Side-chain changes in a nanobody against a bacterial amidase

The target is a bacterial N-acetylmuramoyl-L-alanine amidase, a type of enzyme that cuts the link between sugar and peptide in cell-wall peptidoglycan. The binder is a nanobody of 118 residues.

Target sequence, possibly one domain of the protein: MIMRTITLIIIHCSATPEGRRLDFETCRRDHIRHRGFTDIGYHFYITRDGEIHRGRPLEKVGAHCKNHNRHSIGICYEGGLSEDCTPADTRTLMQKGSMLALLRELRLLFPKALIVGHHDLNPVKPCPCFDAVKEYRF

Starting nanobody: QLQLVESGGGLVQAGGSLRLSCTASGSYVKMGWFRQGPGKEREFVASIFRSVDVAYYADSVKGRFTISRDNAKNTLYLQMNSLKSEDTAVYYCAAITSLLRSEDFEHWGKGTRVTVSS

The site combines a helix face, running from target Leu93 to Leu109, with neighbouring strand residues that include Phe44, Ile52 and Arg54. The starting nanobody sets its Phe49, Val52, Val54 and Tyr56 against the first part of the helix, while its third variable loop, CDR3, meets the later part and the strands. Residues are numbered sequentially along each chain, without an antibody numbering scheme.

All structures and effects on binding here are computed predictions, presumably reasonable but not measured. Each step is made from the current lead, the best design so far, and compared with it.

1. F49Y and L100R, made together, rank worse, and the starting design remains the current lead. In that design, binder Phe49 rests on target Gly97, Ser98 and Ala101. Binder Leu100 lies against target Phe44, Glu105 and Leu106, with a backbone hydrogen bond to Arg54. The changes add a hydroxyl to the ring and replace the leucine with a long, charged side chain. The variant cannot be placed on the target with confidence, so its contacts are unknown, and this step alone cannot assign the loss to either change.

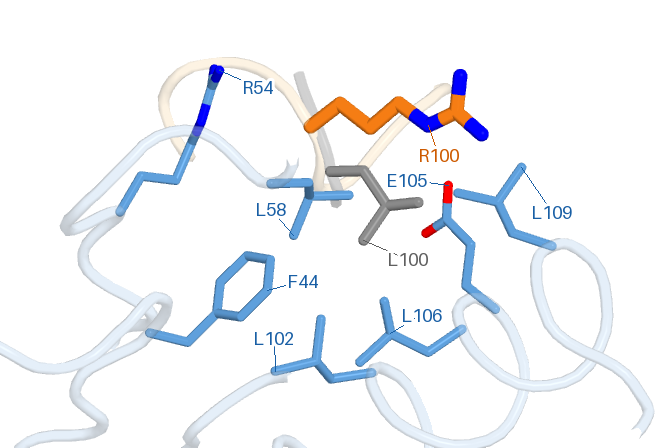
L100R with the variant laid onto the earlier pose, showing the old side chain in gray, the new one in orange and target residues, including Phe44, Glu105 and Leu106, in blue. Each close-up shows one of several predicted models, with close polar atoms joined by dashes; the discussion ignores those that don't recur across predictions.

2. E103P is a predicted gain and is carried forward. Binder Glu103 touches target Ile52 and hydrogen-bonds to the backbone of His53 and Arg54, but it also holds a negative charge close to target Glu51. Proline gives up those hydrogen bonds and sits against Ile52 and Arg54, while binder Leu100 gains a contact with target Leu109. Relief of the charge repulsion probably outweighs the lost bonds, and proline's restricted backbone may also steady CDR3.

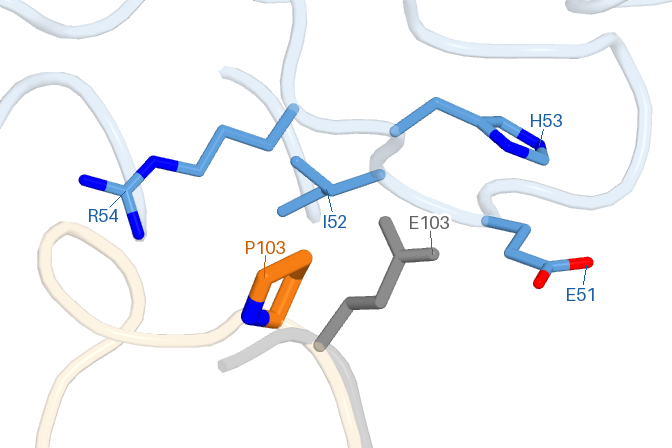
E103P beside target Glu51, Ile52, His53 and Arg54.

3. L100R on its own ranks far worse and is dropped. In the current lead, binder Leu100 nestles among target Phe44, Glu105, Leu106 and Leu109, whereas the arginine variant has no reliable placement. Glu105 might look like a partner for a positive charge, but the rest of this patch is hydrophobic. The likely cost is stripping water from arginine's charged tip to fit it there. This change could also account for the loss in step 1.

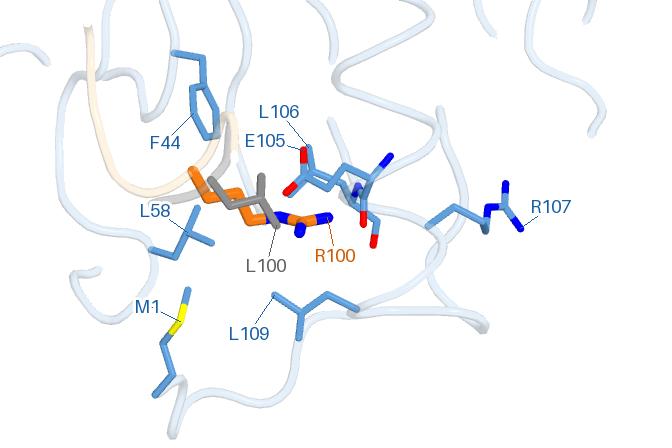
L100R overlaid on the earlier pose, among target residues including Phe44, Glu105, Leu106 and Leu109.

4. With L99V, the nanobody is expected to be a weaker binder, so leucine stays. Binder Leu99, in CDR3, bridges target Ile52 on a strand and Ala101 and Leu102 on the helix. Valine keeps Ile52, Leu102 and a backbone hydrogen bond to target Glu105, and now leans on Glu105 too, but it no longer reaches Ala101. Other contacts rearrange: binder Leu100 gains target Leu102, for instance, while binder Pro103 loses Arg54. Valine is shorter and branches nearer the backbone, so it probably fills this space less well.

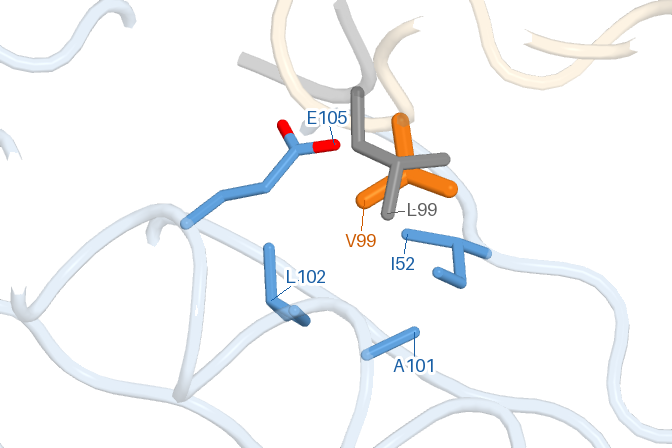
L99V with target Ile52, Ala101, Leu102 and Glu105.

5. F49Y and Y56D together rank better, and both enter the current lead. Binder Tyr49 keeps the ring's contacts with target Ser98 and Ala101, adds Gly97 and forms a hydrogen bond to Ser98. Binder Asp56 still touches target Met94, but gives up the old tyrosine's contact with Gly50 and its hydrogen bonds to Ser98 and the Met94 backbone. Binder Val54 also loses target Leu93. In effect, the bond to target Ser98 passes from position 56 to position 49, where it may be better placed, though neither change can be credited alone.

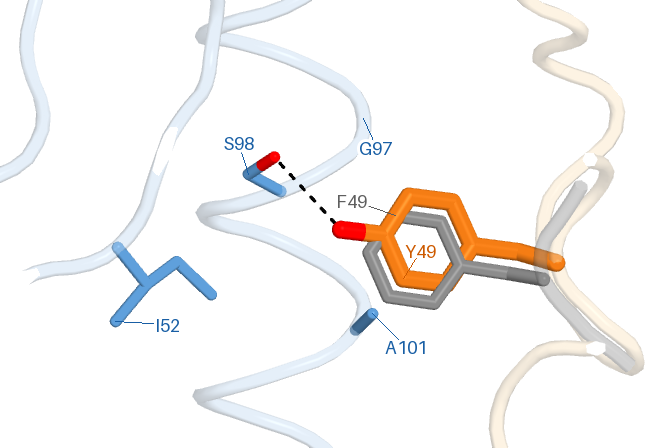
F49Y with target Ile52, Gly97, Ser98 and Ala101.

6. Combining S51V with D56N brings a large predicted loss, and neither is kept. Binder residue 51 only grazes target Arg104, whether serine or valine, and binder Asn56 touches target Met94 as the aspartate does. Binder Leu100 even gains a backbone hydrogen bond to target Arg54, so the contacts do not explain the result. The missing charge at 56 or a branched side chain in the CDR2 loop at 51 could be responsible.

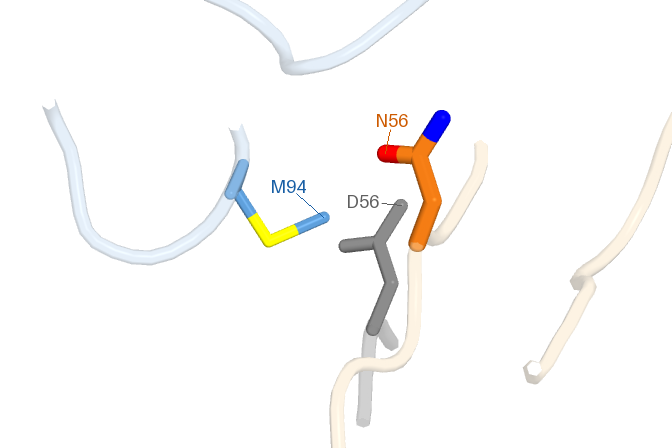
D56N next to target Met94.

7. V29S is expected to give a stronger binder, and it joins the current lead. Binder Val29, in CDR1, makes only glancing contact with target Glu105, whereas serine hydrogen-bonds to it. Binder Leu99 now also presses on Glu105, and binder Ser51 gains a backbone hydrogen bond to target Arg104. A small hydroxyl group plausibly suits this spot because it gives the glutamate a polar partner, which valine's methyl groups cannot do.

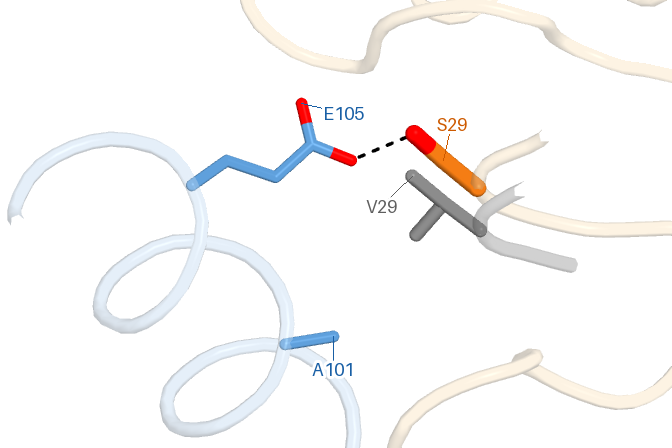
V29S with target Ala101 and Glu105.

8. D56L ranks far worse, leaving aspartate in place. Binder Asp56 lies against target Met94, which might seem a natural partner for leucine, yet Leu56 is found against target Asp49 and Glu51 instead. Binder Tyr49 picks up target Ile52 but loses Gly97 and Ser98, including its hydrogen bond. The inference is that leucine, poorly matched to its acidic neighbours, also disturbs how this side of the nanobody sits on the helix.

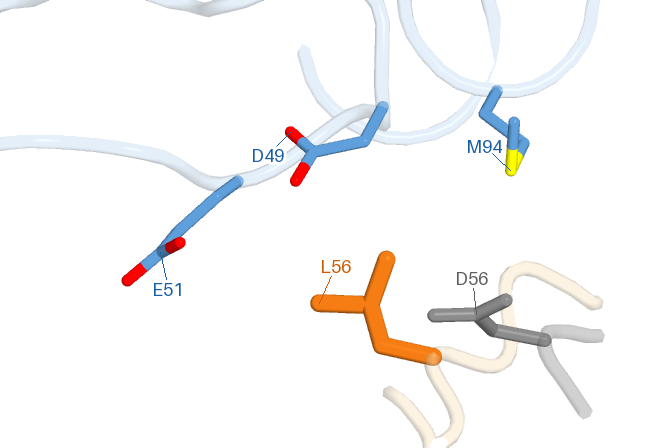
D56L with target Asp49, Glu51 and Met94.

9. L99Q comes out as a predicted loss and is set aside. Binder Gln99 retains the leucine's contacts with target Ile52 and Glu105, along with the backbone hydrogen bond, but loses Ala101 and Leu102. Binder Tyr49 also comes away from target Gly97. Glutamine has enough length, but its polar amide is probably a poor match for these nonpolar helix residues. Together with step 4, this suggests that both shape and hydrophobicity matter here.

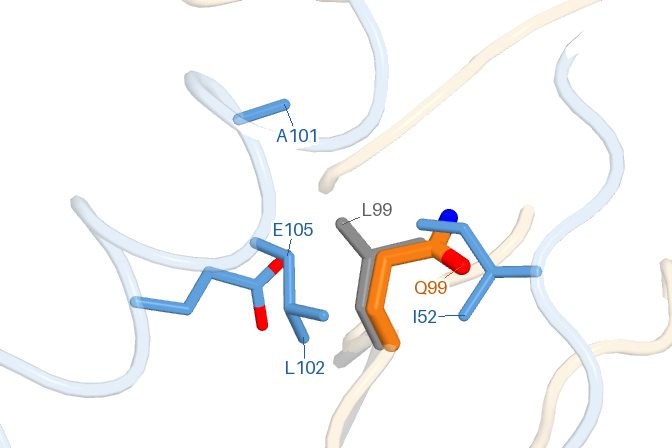
L99Q among target Ile52, Ala101, Leu102 and Glu105.

10. The pair D56Y and R101G ranks worse, and the current lead is unchanged. Binder Tyr56 keeps contact with target Met94 and regains hydrogen bonds to its backbone and to target Ser98. Binder Gly101 preserves the arginine's backbone bond to target Arg54. However, binder Tyr49 loses target Gly97, and binder Leu99 loses target Ile52. Tyrosine may crowd its neighbour, or glycine may loosen CDR3; the two cannot be separated here. Extra hydrogen bonds evidently do not guarantee a better ranking.

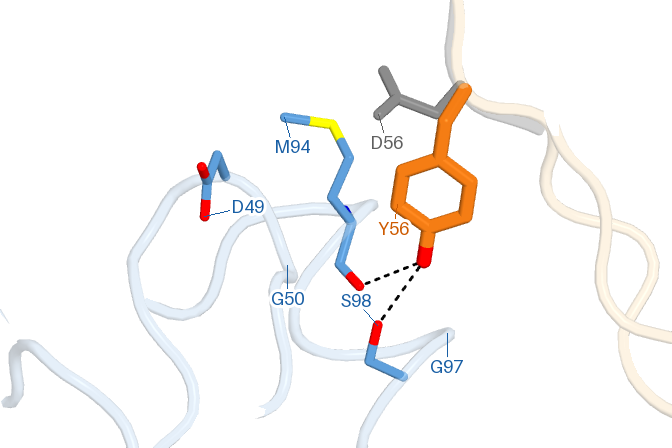
D56Y with target residues including Met94, Gly97 and Ser98.

11. L99R is expected to make a far weaker binder and is not retained. Binder Leu99 is surrounded by target Ile52, Ala101, Leu102 and Glu105. With arginine, the predicted arrangement of the complex is too uncertain to read contacts from. As at binder position 100, a bulky charged group probably cannot be accommodated on a mainly nonpolar surface, even with a glutamate close by.

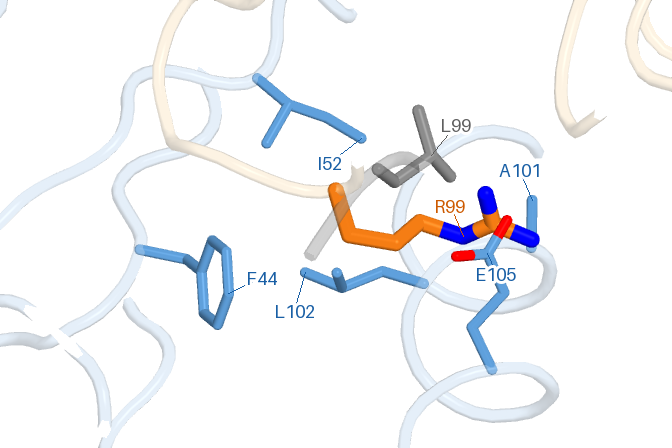
L99R superimposed on the earlier pose, with target Phe44, Ile52, Ala101, Leu102 and Glu105.

12. A55T with D56Y produces a large predicted loss, so both are discarded. Binder Ala55 just brushes target Met94, and threonine makes no consistent contact. Binder Tyr56 touches Met94, like the aspartate, and adds a hydrogen bond to target Ser98. Meanwhile binder Tyr49 again loses target Gly97, and binder Val52 loses target Ala101. The resemblance to step 10 casts suspicion on Tyr56, but each variant carries a second change, and threonine could be shifting the local structure.

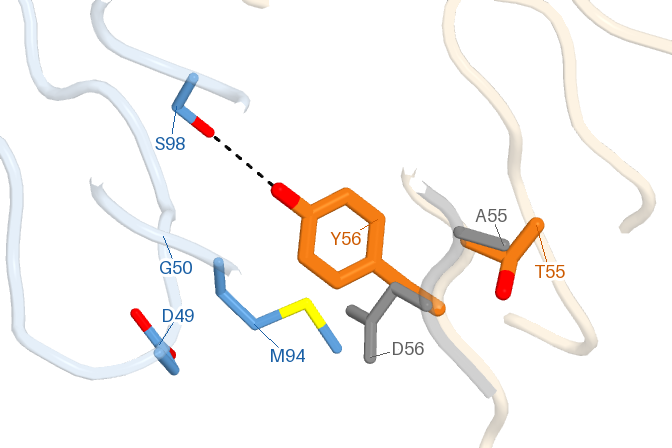
D56Y and A55T with target Asp49, Gly50, Met94 and Ser98.

13. V52S ranks worse, and valine is kept. Binder Val52, in CDR2, covers target Gly97, Leu100 and Ala101, where the small glycine and alanine leave room on the helix surface. Serine stays on Gly97 and hydrogen-bonds to its backbone, but loses target Leu100 and Ala101. The new bond apparently does not repay the lost nonpolar packing. This is the same substitution as in step 7, with the opposite result in different surroundings.

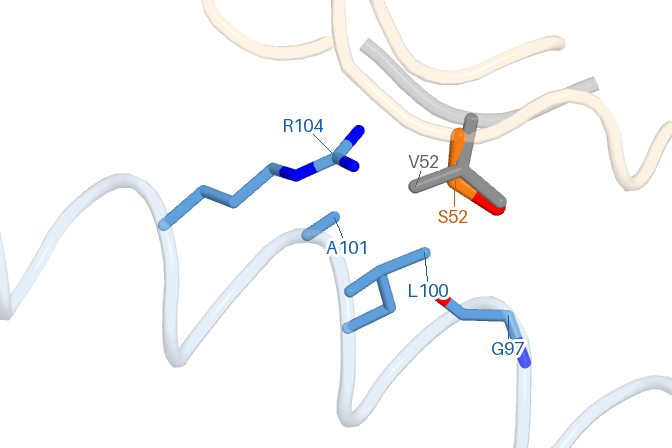
V52S with target Gly97, Leu100, Ala101 and Arg104.

14. For V52D the predicted loss is large, and the current lead stands. Of the valine's partners, binder Asp52 keeps only target Leu100. Binder Ser51 loses its backbone bond to target Arg104, and binder Leu100 trades target Leu109 for Phe44. No salt bridge to Arg104 appears. A carboxylate is costlier to remove from water than a hydroxyl, which may explain why aspartate fares worse than serine on this patch.

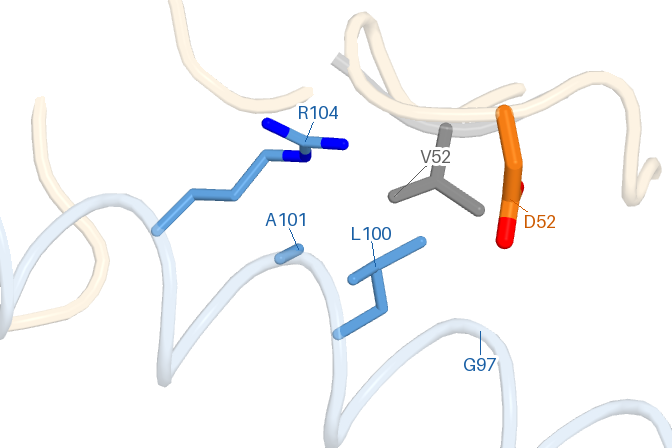
V52D with target Gly97, Leu100, Ala101 and Arg104.

15. S29K ranks far worse, so serine remains. Binder Ser29 hydrogen-bonds to target Glu105, while lysine scarcely contacts it despite the opposite charge. The nanobody shifts on the target: binder Lys30 forms a salt bridge with target Glu51, and binder Tyr49 leaves target Gly97 and Ser98 to pack and hydrogen-bond with Glu51. Lysine is probably too long for the space serine occupies, and the new contacts do not appear to make up for those lost on the helix.

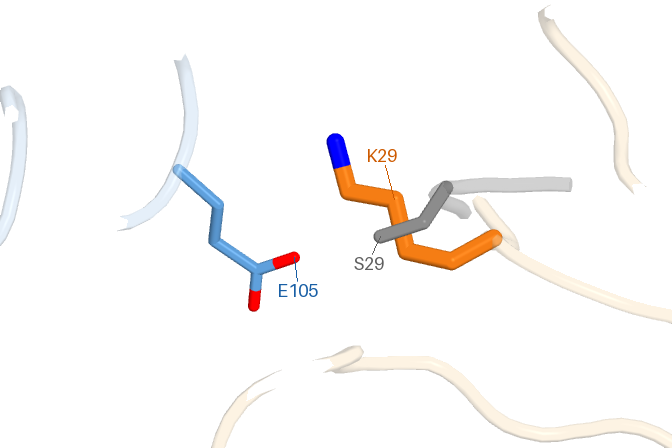
S29K beside target Glu105.

The best design overall is the one from step 7, carrying V29S, F49Y, Y56D and E103P. It ranks far better than the start, and its interface is predicted with confidence.

Final nanobody: QLQLVESGGGLVQAGGSLRLSCTASGSYSKMGWFRQGPGKEREFVASIYRSVDVADYADSVKGRFTISRDNAKNTLYLQMNSLKSEDTAVYYCAAITSLLRSPDFEHWGKGTRVTVSS

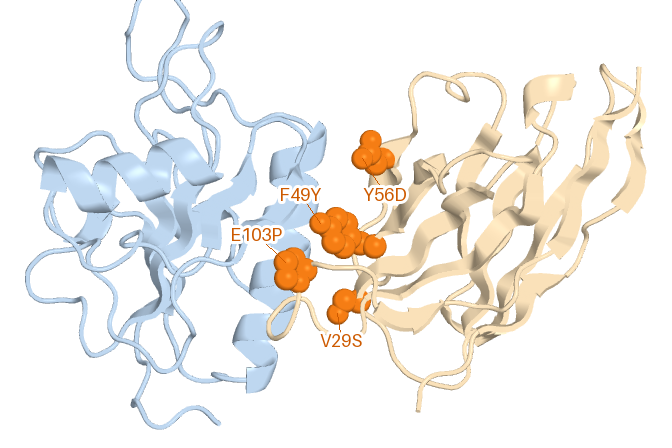
The whole final complex, with the target in pale blue, the binder in pale orange and the side chains that differ from the start as orange spheres.

Against this target, the predictions favor a hydrophobic centre. Binder Leu99 bridges target Ile52 and the helix, binder Leu100 meets target Leu106 and Leu109, and binder Val52 covers the surface around target Gly97 and Ala101. Around that centre they favor closely fitted polar groups, notably a small hydrogen-bond donor at binder position 29 for target Glu105. They also favor binder Tyr49, bonded to target Ser98, in combination with binder Asp56 beside target Met94, although the contacts leave the preference for aspartate unexplained. At binder position 103, near target Glu51, proline is preferred to glutamate.

The predictions argue against arginine at binder positions 99 and 100, a shorter or polar side chain at 99, serine or aspartate at 52, leucine at 56 and lysine at 29. A nearby opposite charge or an extra hydrogen bond is a poor reason for a change here if it costs the nanobody its close fit along the helix.